# Designing a minibinder for a Pneumocystis Roadblock/LAMTOR2 protein

The target is a Roadblock/LAMTOR2 domain-containing protein from Pneumocystis.

Target sequence: MIKTKALMSLLSQSLDSSITSSILLTSSGQLLSQASESQKKARIYAAFAAHIWSCYEKIGLDGKIGSLTGENRKIFGCNWLGIECLTGNLLILCIRFPQLEKSLHVSVLSEPILLCLVGNESSKLGFMHMKAESIEKYLLKELEGIRDI

Starting binder: NERMDKILEIAEKLEPKKTYVRPFKDTSEEGDKRHEEFQERLVKELQKVLKERRPELLAEAEANA

A model of the two together, with the target as the first chain:
């Protein structure tokens, strides 16, 4: 299990003058970690991000797309969503743990994790996506490292 | 109304106007049109859902503080 302080430090690496918040949450909207101005704002961002992602899943390919927690992921093909909002940008990246899905236990023990970056009017969605992917790679690498003693 | 001001600030920032997503790998002209149609449908649904659920989401987040 990754320690809270290390997770906050990782999220902080995505912040700059244009990316003002970085939030890690469960697909149900439970706040896991954040680097932002306040915890209250982070909880609101998490709740909205979870509902946005749920809506995206619901209107996916022909409405037949189930949960992105492991079913039909290859058919859907996209694990991120960029949103241009009134006063800034929002990027949501769904982080899958394919090692867990392919384990001998075959149980869906962990739900997908959402990473939400919030940008101001100066932010660019392409850059935000790049930052989110860097965090995703690090988190996936850390989970593989846990399997090694 | 300090509580209301914070809630409204965040809600205003989350008003979607346009989405960017490529759920299909087709890069042809027809694929681009499918992506545009999907993105337009998605933004309309997000605007509807967030407007309808905005008070509930804000209350839920505040109650868990």
């Amino acid at each position: 299990m990754i320690k809270t302080k290390a997770l906050m430090s990782l999220l902080s690496q995505s912040l700059d003058s244009s990316i003002t918040s970085s939030i890690l949450l469960t697909s149900s909207g439970q706040l896991l970690s954040q680097a932002s101005e306040s915890q209250k704002k982070a909880r609101i961002y998490a709740a909205f991000a979870a509902h946005i992602w749920s809506c995206y899943e619901k209107i996916g390919l022909d409405g037949k797309i189930g949960s992105l927690t492991g079913e039909n992921r290859k058919i859907f093909g996209c694990n991120w969503l960029g949103i241009e909002c009134l006063t800034g940008n929002l990027l949501i990246l769904c982080i899958r743990f394919p090692q867990l899905e392919k384990s001998l236990h075959v149980s869906v023990l962990s739900e997908p994790i959402l990473l939400c970056l919030v940008g101001n009017e100066s932010s660019k969605l392409g850059f935000m996506h790049m930052k989110a992917e860097s965090i995703e790679k690090y988190l996936l690498k850390e989970l593989e490292g846990i399997r090694d003693i | 109304n300090e509580r209301m001001d914070k809630i409204l600030e965040i809600a205003e920032k989350l008003e979607p106007k346009k989405t960017y997503v490529r759920p299909f790998k087709d890069t042809s002209e027809e694929g681009d049109k499918r992506h545009e149609e999907f993105q337009e449908r998605l933004v309309k649904e997000l605007q509807k859902v967030l407007k309808e659920r905005r008070p509930e989401l804000l209350a839920e987040a505040e109650a868990n503080a």

Every structure and every verdict on binding here comes from computation, not from experiment.

## The second helix and the paired strand

Round 1. What happens when the binder takes L to R at position 46 and R to N at position 54? Both sit in its second helix, where L46 rests against target I52 and C55, and R54 grazes target F48.

Result: Predicted binding is weaker, and the starting design stays. The variant cannot be placed reliably on the target. A charged arginine plausibly suits the nonpolar patch poorly, but the two substitutions cannot be judged separately.

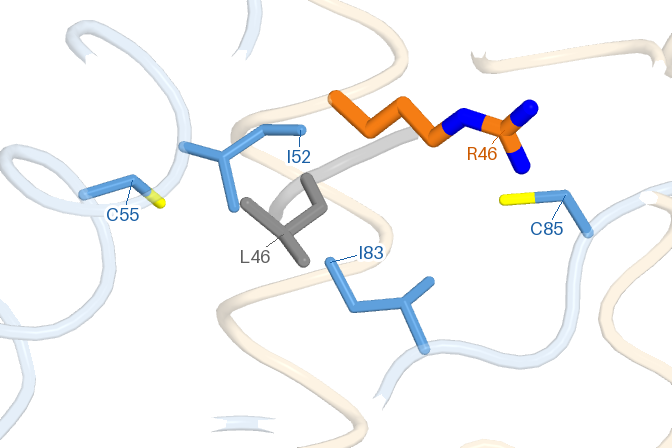
L to R at position 46, overlaid on the earlier pose, with the old side chain gray, the new one orange and target I52, C55, I83 and C85 blue. Throughout, dashed lines are the polar contacts of just the one model drawn; some don't hold up in repeat predictions, and the text doesn't count them.

Round 2. How about K to R at position 17 with L to F at position 46? K17, in the binder's strand, makes a backbone hydrogen bond with target E84 and leans on target L86. L46 meets target I52 and C55.

Result: Predicted binding is about the same, so neither substitution is kept. R17 retains the lysine's contacts and adds target C85, while F46 extends to target Y56, L81 and I83. Binder V21 loses target C78 and binder L42 loses target L81, which may offset those gains.

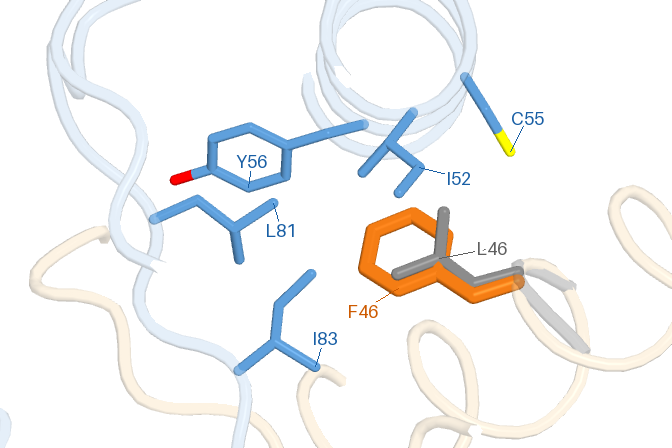
L to F at position 46, among target I52, C55, Y56, L81 and I83.

Round 3. What does E to D at position 15 do? This binder loop residue shares a backbone hydrogen bond with target L86.

Result: The substitution is expected to hurt and is dropped. No dependable bound structure emerges, so contacts cannot explain it. Aspartate keeps the charge but holds it nearer the main chain, which might disturb the loop leading into the strand.

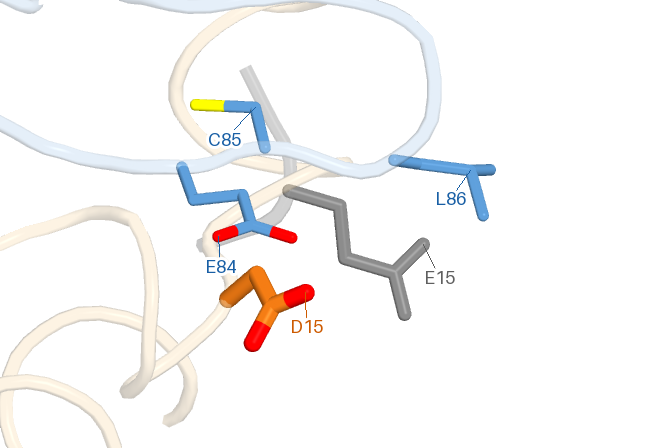
E to D at position 15, overlaid on the earlier pose beside target E84, C85 and L86.

Round 4. What follows from Y to R at position 20? In the binder's strand, Y20 pairs with the backbone of target G82, lies against G82 and L125, and hydrogen bonds to target E84.

Result: The predicted effect is neutral, and tyrosine stays. Arginine gives up the bond to target E84 but preserves the other contacts and reaches target W80. The intact backbone pairing may be why either side chain serves.

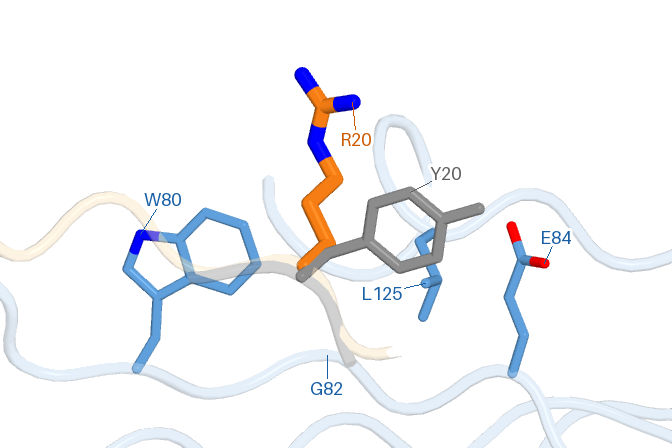
Y to R at position 20, with target W80, G82, E84 and L125.

Round 5. How does the binder fare with F to Y at position 24 and L to V at position 42? Its loop residue F24 only brushes target F76, while L42, in the second helix, nestles against target Y56, I59 and L81.

Result: This variant is expected to be a weaker binder and is set aside. Its position on the target is uncertain. Valine is shorter than leucine and less at home in a helix, so it may fill the site poorly, though the new tyrosine could also contribute.

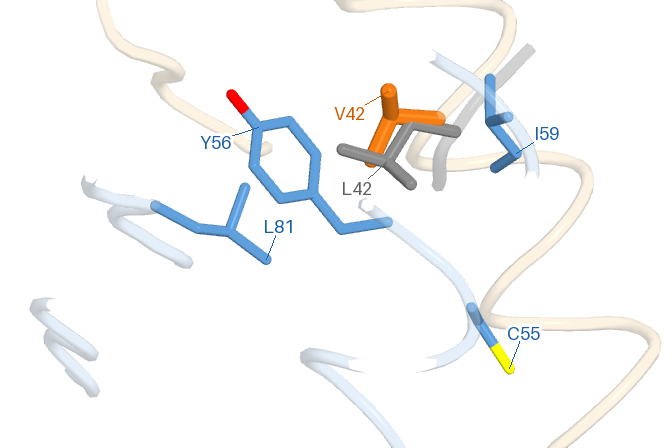
L to V at position 42, near target C55, Y56, I59 and L81.

## The edges of the helical interface

Round 6. What comes of K to M at position 6? The lysine sits in the binder's first helix and has no lasting contact with the target.

Result: Predicted binding is much stronger, making this the best design so far. M6 lies against target K40 and K41, whose long hydrocarbon stems can accommodate a flexible nonpolar neighbor. Removing a positive charge beside those lysines probably helps too.

Elsewhere, binder E9 gains a salt bridge with target K41, binder K13 hydrogen bonds to target Y45, and binder R22 meets target W80. Binder V21 and L42 give up some packing.

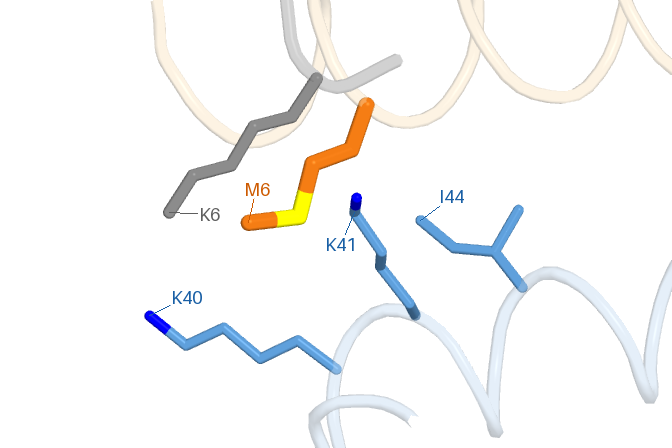
K to M at position 6, beside target K40, K41 and I44.

Round 7. With M6 carried forward, what is the effect of R to V at position 34? This arginine in the binder's second helix has no consistent partner on the target.

Result: The substitution is predicted to destabilize the complex greatly and is discarded. V34 touches target L68 and T69, and binder L42 regains target I59, while binder K13 loses its bond to target Y45. These shifts do not explain so large a drop. Arginine may support the binder's own fold.

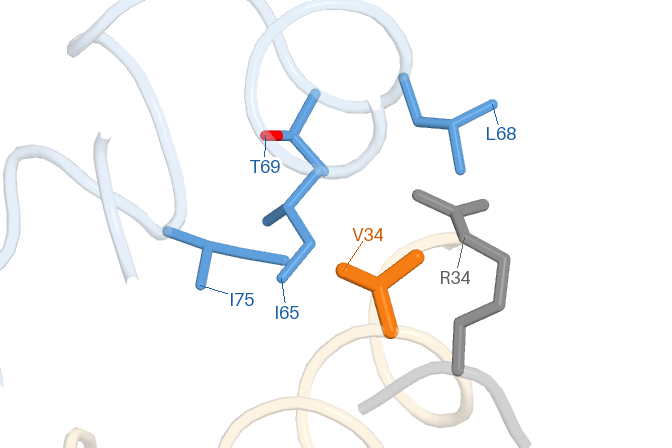
R to V at position 34, with target I65, L68, T69 and I75.

Round 8. And R to T at position 54? In the best design so far, this residue of the second helix makes no regular contact with the target.

Result: The change is expected to help, and T54 joins M6 in the best design so far. Threonine itself only skims target F48. However, binder K13 trades its bond to target Y45 for a backbone bond with target L86, and binder L46 and V49 reach target I83 and H51, respectively. The smaller side chain may let its neighbors settle more closely.

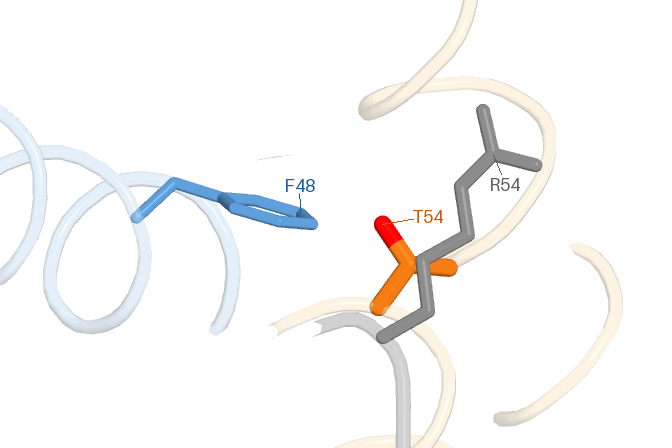
R to T at position 54, next to target F48.

## The nonpolar faces of the helices

Round 9. What if L to R at position 42 comes with L to F at position 46? Along the binder's second helix, L42 now contacts target Y56, and L46 contacts target I52, C55 and I83.

Result: The predicted effect is strongly negative, and both leucines stay. There is no trustworthy bound arrangement to inspect. Since F46 is tolerated in round 2, a buried charge at position 42 is a reasonable suspect, but neither substitution is tested alone.

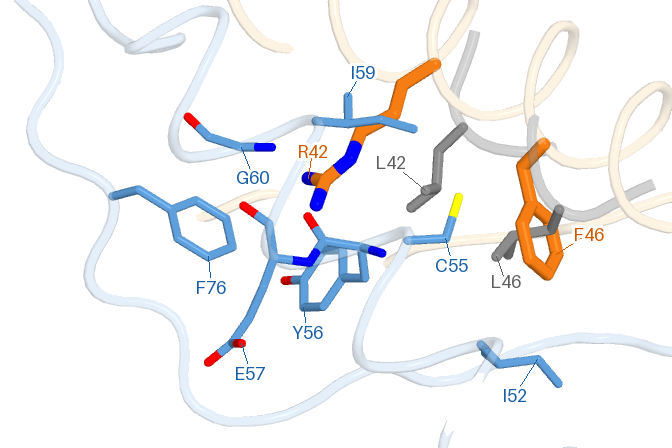
L to R at position 42 and L to F at position 46, overlaid on the earlier pose near target I52, C55, Y56 and I59.

Round 10. How does L to Y at position 14 play out? From the binder's first helix, L14 tucks against target Y45, F48 and L90.

Result: The variant is expected to be a far weaker binder, so L14 remains. Tyrosine keeps target Y45 and L90, reaches C85, G88, N89 and V118, and hydrogen bonds to the backbone of G119, but it leaves F48. Although binder M6 and K13 also gain contacts, the salt bridge from binder E9 disappears, as does the packing of binder R22. The larger ring may fit only by shifting the rest of the binder.

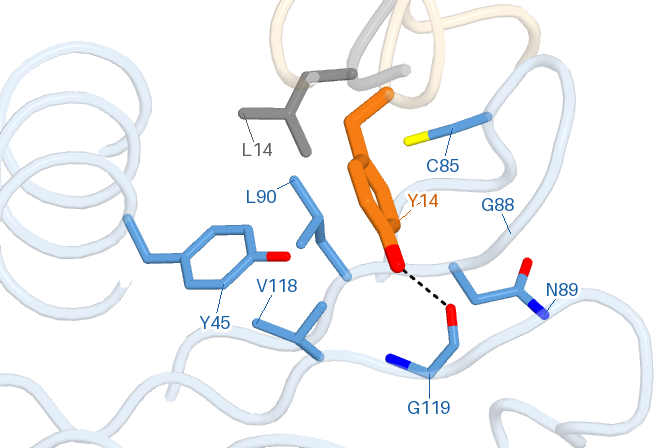
L to Y at position 14, among target Y45, C85, L90, V118 and G119.

## In and around the binder's loops

Round 11. What do E to L at position 12 and D to N at position 26 do together? E12, in the binder's first helix, lightly touches target L86, and its loop residue D26 grazes target S67 and L68.

Result: The pair is expected to hurt and is not retained. L12 settles onto target L86 and binder M6 reaches target I44, but N26 has no stable partner and binder K13 loses its backbone bond with target L86. The added packing may not repay these losses, though each substitution's share is unknown.

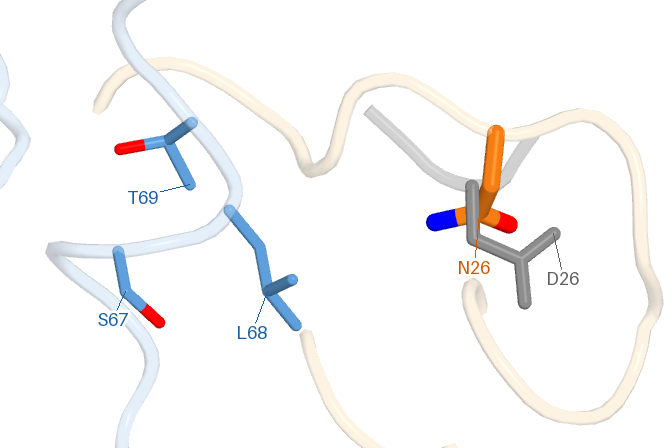
D to N at position 26, near target S67, L68 and T69.

Round 12. What about reversing a charge, with E to R at position 15? The binder's glutamate still hydrogen bonds to target L86, backbone to backbone.

Result: Predicted binding is essentially unchanged, and E15 stays. Arginine preserves that bond and also rests on target L86. Among other shifts, binder K17 gains a salt bridge with target E84, while binder K13 loses its backbone bond. Taken with round 3, this suggests that side-chain length or backbone preference matters more here than charge.

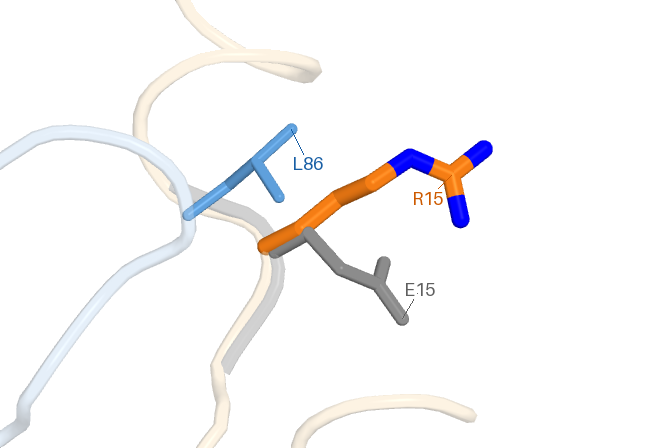
E to R at position 15, beside target L86.

Round 13. Where does E to L at position 30 lead? E30 lies early in the binder's second helix, without a persistent target contact.

Result: The predicted effect is negative, so the glutamate is kept. Leucine finds no partner either. Binder V21 gains target L81, but binder R22 leaves target C78 and W80, and binder K13 loses its backbone bond. The cause is probably indirect, perhaps a change in how the helix and the preceding loop sit.

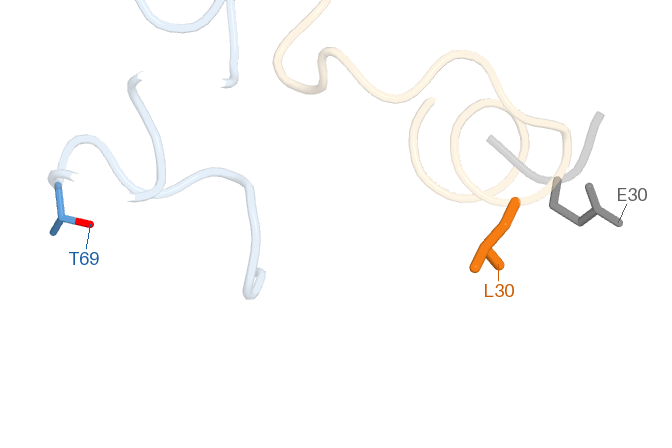
E to L at position 30, with target T69.

Round 14. What happens with A to W at position 11? This alanine in the binder's first helix sits against target F48.

Result: Predicted binding is much weaker, and alanine stays. Tryptophan makes no sustained target contact. Binder I7 loses target I44, binder I10 loses target K41, and the backbone bond from binder K13 goes, although binder V21 and L42 both reach target L81. The bulky ring likely cannot fit where a methyl group does and unseats the first helix.

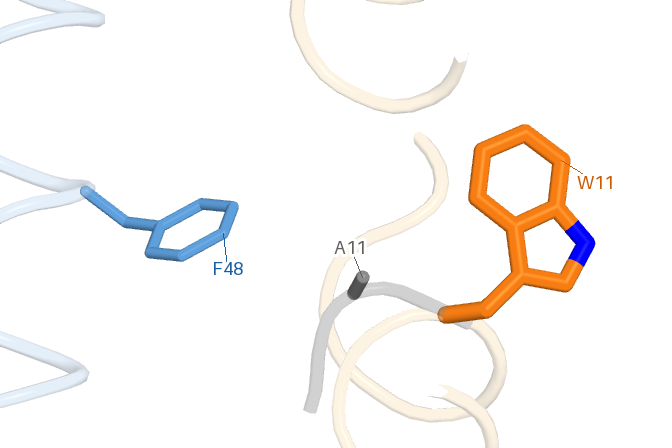
A to W at position 11, next to target F48.

## The strand region and the far end of the second helix

Round 15. How do R to P at position 22 and R to F at position 53 affect the design? Binder R22, just past the strand, lies on target C78 and W80. Binder R53, in the second helix, contacts target H51.

Result: Together they are predicted to stabilize the complex, and both enter the best design so far. P22 keeps the arginine's partners, while F53 spans target A47, F48 and H51. Binder Y20 shifts its packing from target G82 to E84, and binder L57 leaves target A47. Proline may stiffen the loop, and phenylalanine may better cover an aromatic patch, but neither can be credited alone.

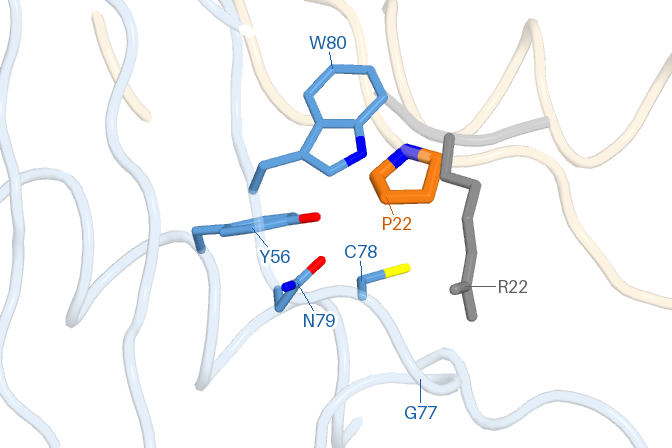
R to P at position 22, with target Y56, G77, C78, N79 and W80.

Round 16. What is the effect of K to R at position 18 with L to Y at position 50? K18, in the binder's strand, touches target E84 and bonds to its backbone. L50, in the second helix, presses against target F48 and I52.

Result: The combination is predicted to destabilize the complex and is left behind. Both new residues keep the same partners, but binder K13 loses its backbone bond with target L86. Tyrosine might crowd the site, though the contacts do not reveal which substitution is responsible.

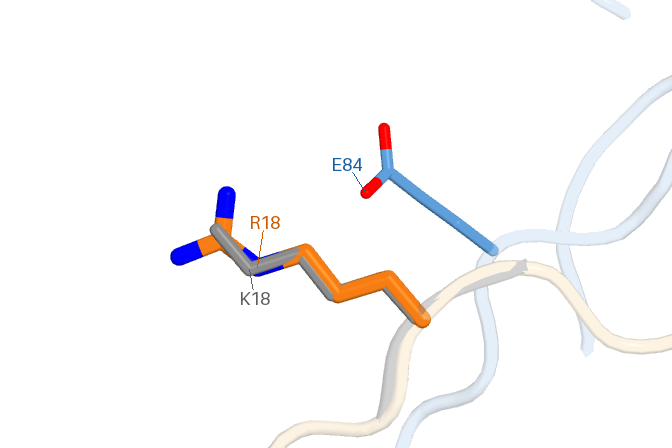
K to R at position 18, beside target E84.

## The whole interface

The best design overall comes from round 15 and is expected to be a far stronger binder than the start. It carries K to M at position 6, R to P at position 22, R to F at position 53 and R to T at position 54, and its interface is modelled with confidence.

Final binder: NERMDMILEIAEKLEPKKTYVPPFKDTSEEGDKRHEEFQERLVKELQKVLKEFTPELLAEAEANA

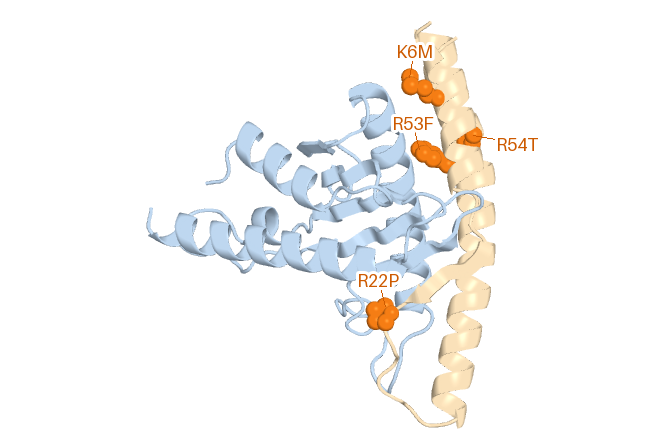
The final complex, with the target pale blue, the binder pale orange and the side chains that differ from the start as orange spheres.

The predictions favor a closely fitting, nonpolar face on the binder's first helix. Methionine at position 6 suits target K40 and K41 better than lysine does, with binder E9 supplying a complementary charge. Binder I7, I10, A11 and L14 cover the patch around target I44, Y45 and F48. Position 11 does best small, and position 14 prefers leucine to tyrosine.

Along target G82 to L86, they favor backbone pairing through binder positions 13, 15, 17, 18 and 20. Side chains seem freer here, with arginine tolerated at 15, 17 and 20, although the short aspartate at 15 is disfavored.

On the second helix, they favor nonpolar F38, L42, L46 and L50 against target F48, I52, C55, Y56 and I59. Threonine is preferred to arginine at 54, and phenylalanine at 53 does well in combination with proline at 22.

The predictions argue against extra bulk at binder positions 11 and 14 and, more tentatively, against charge at 42 or 46. They also discourage replacing binder E30 with leucine or R34 with valine, since even residues with no steady target contact can matter to the modelled complex.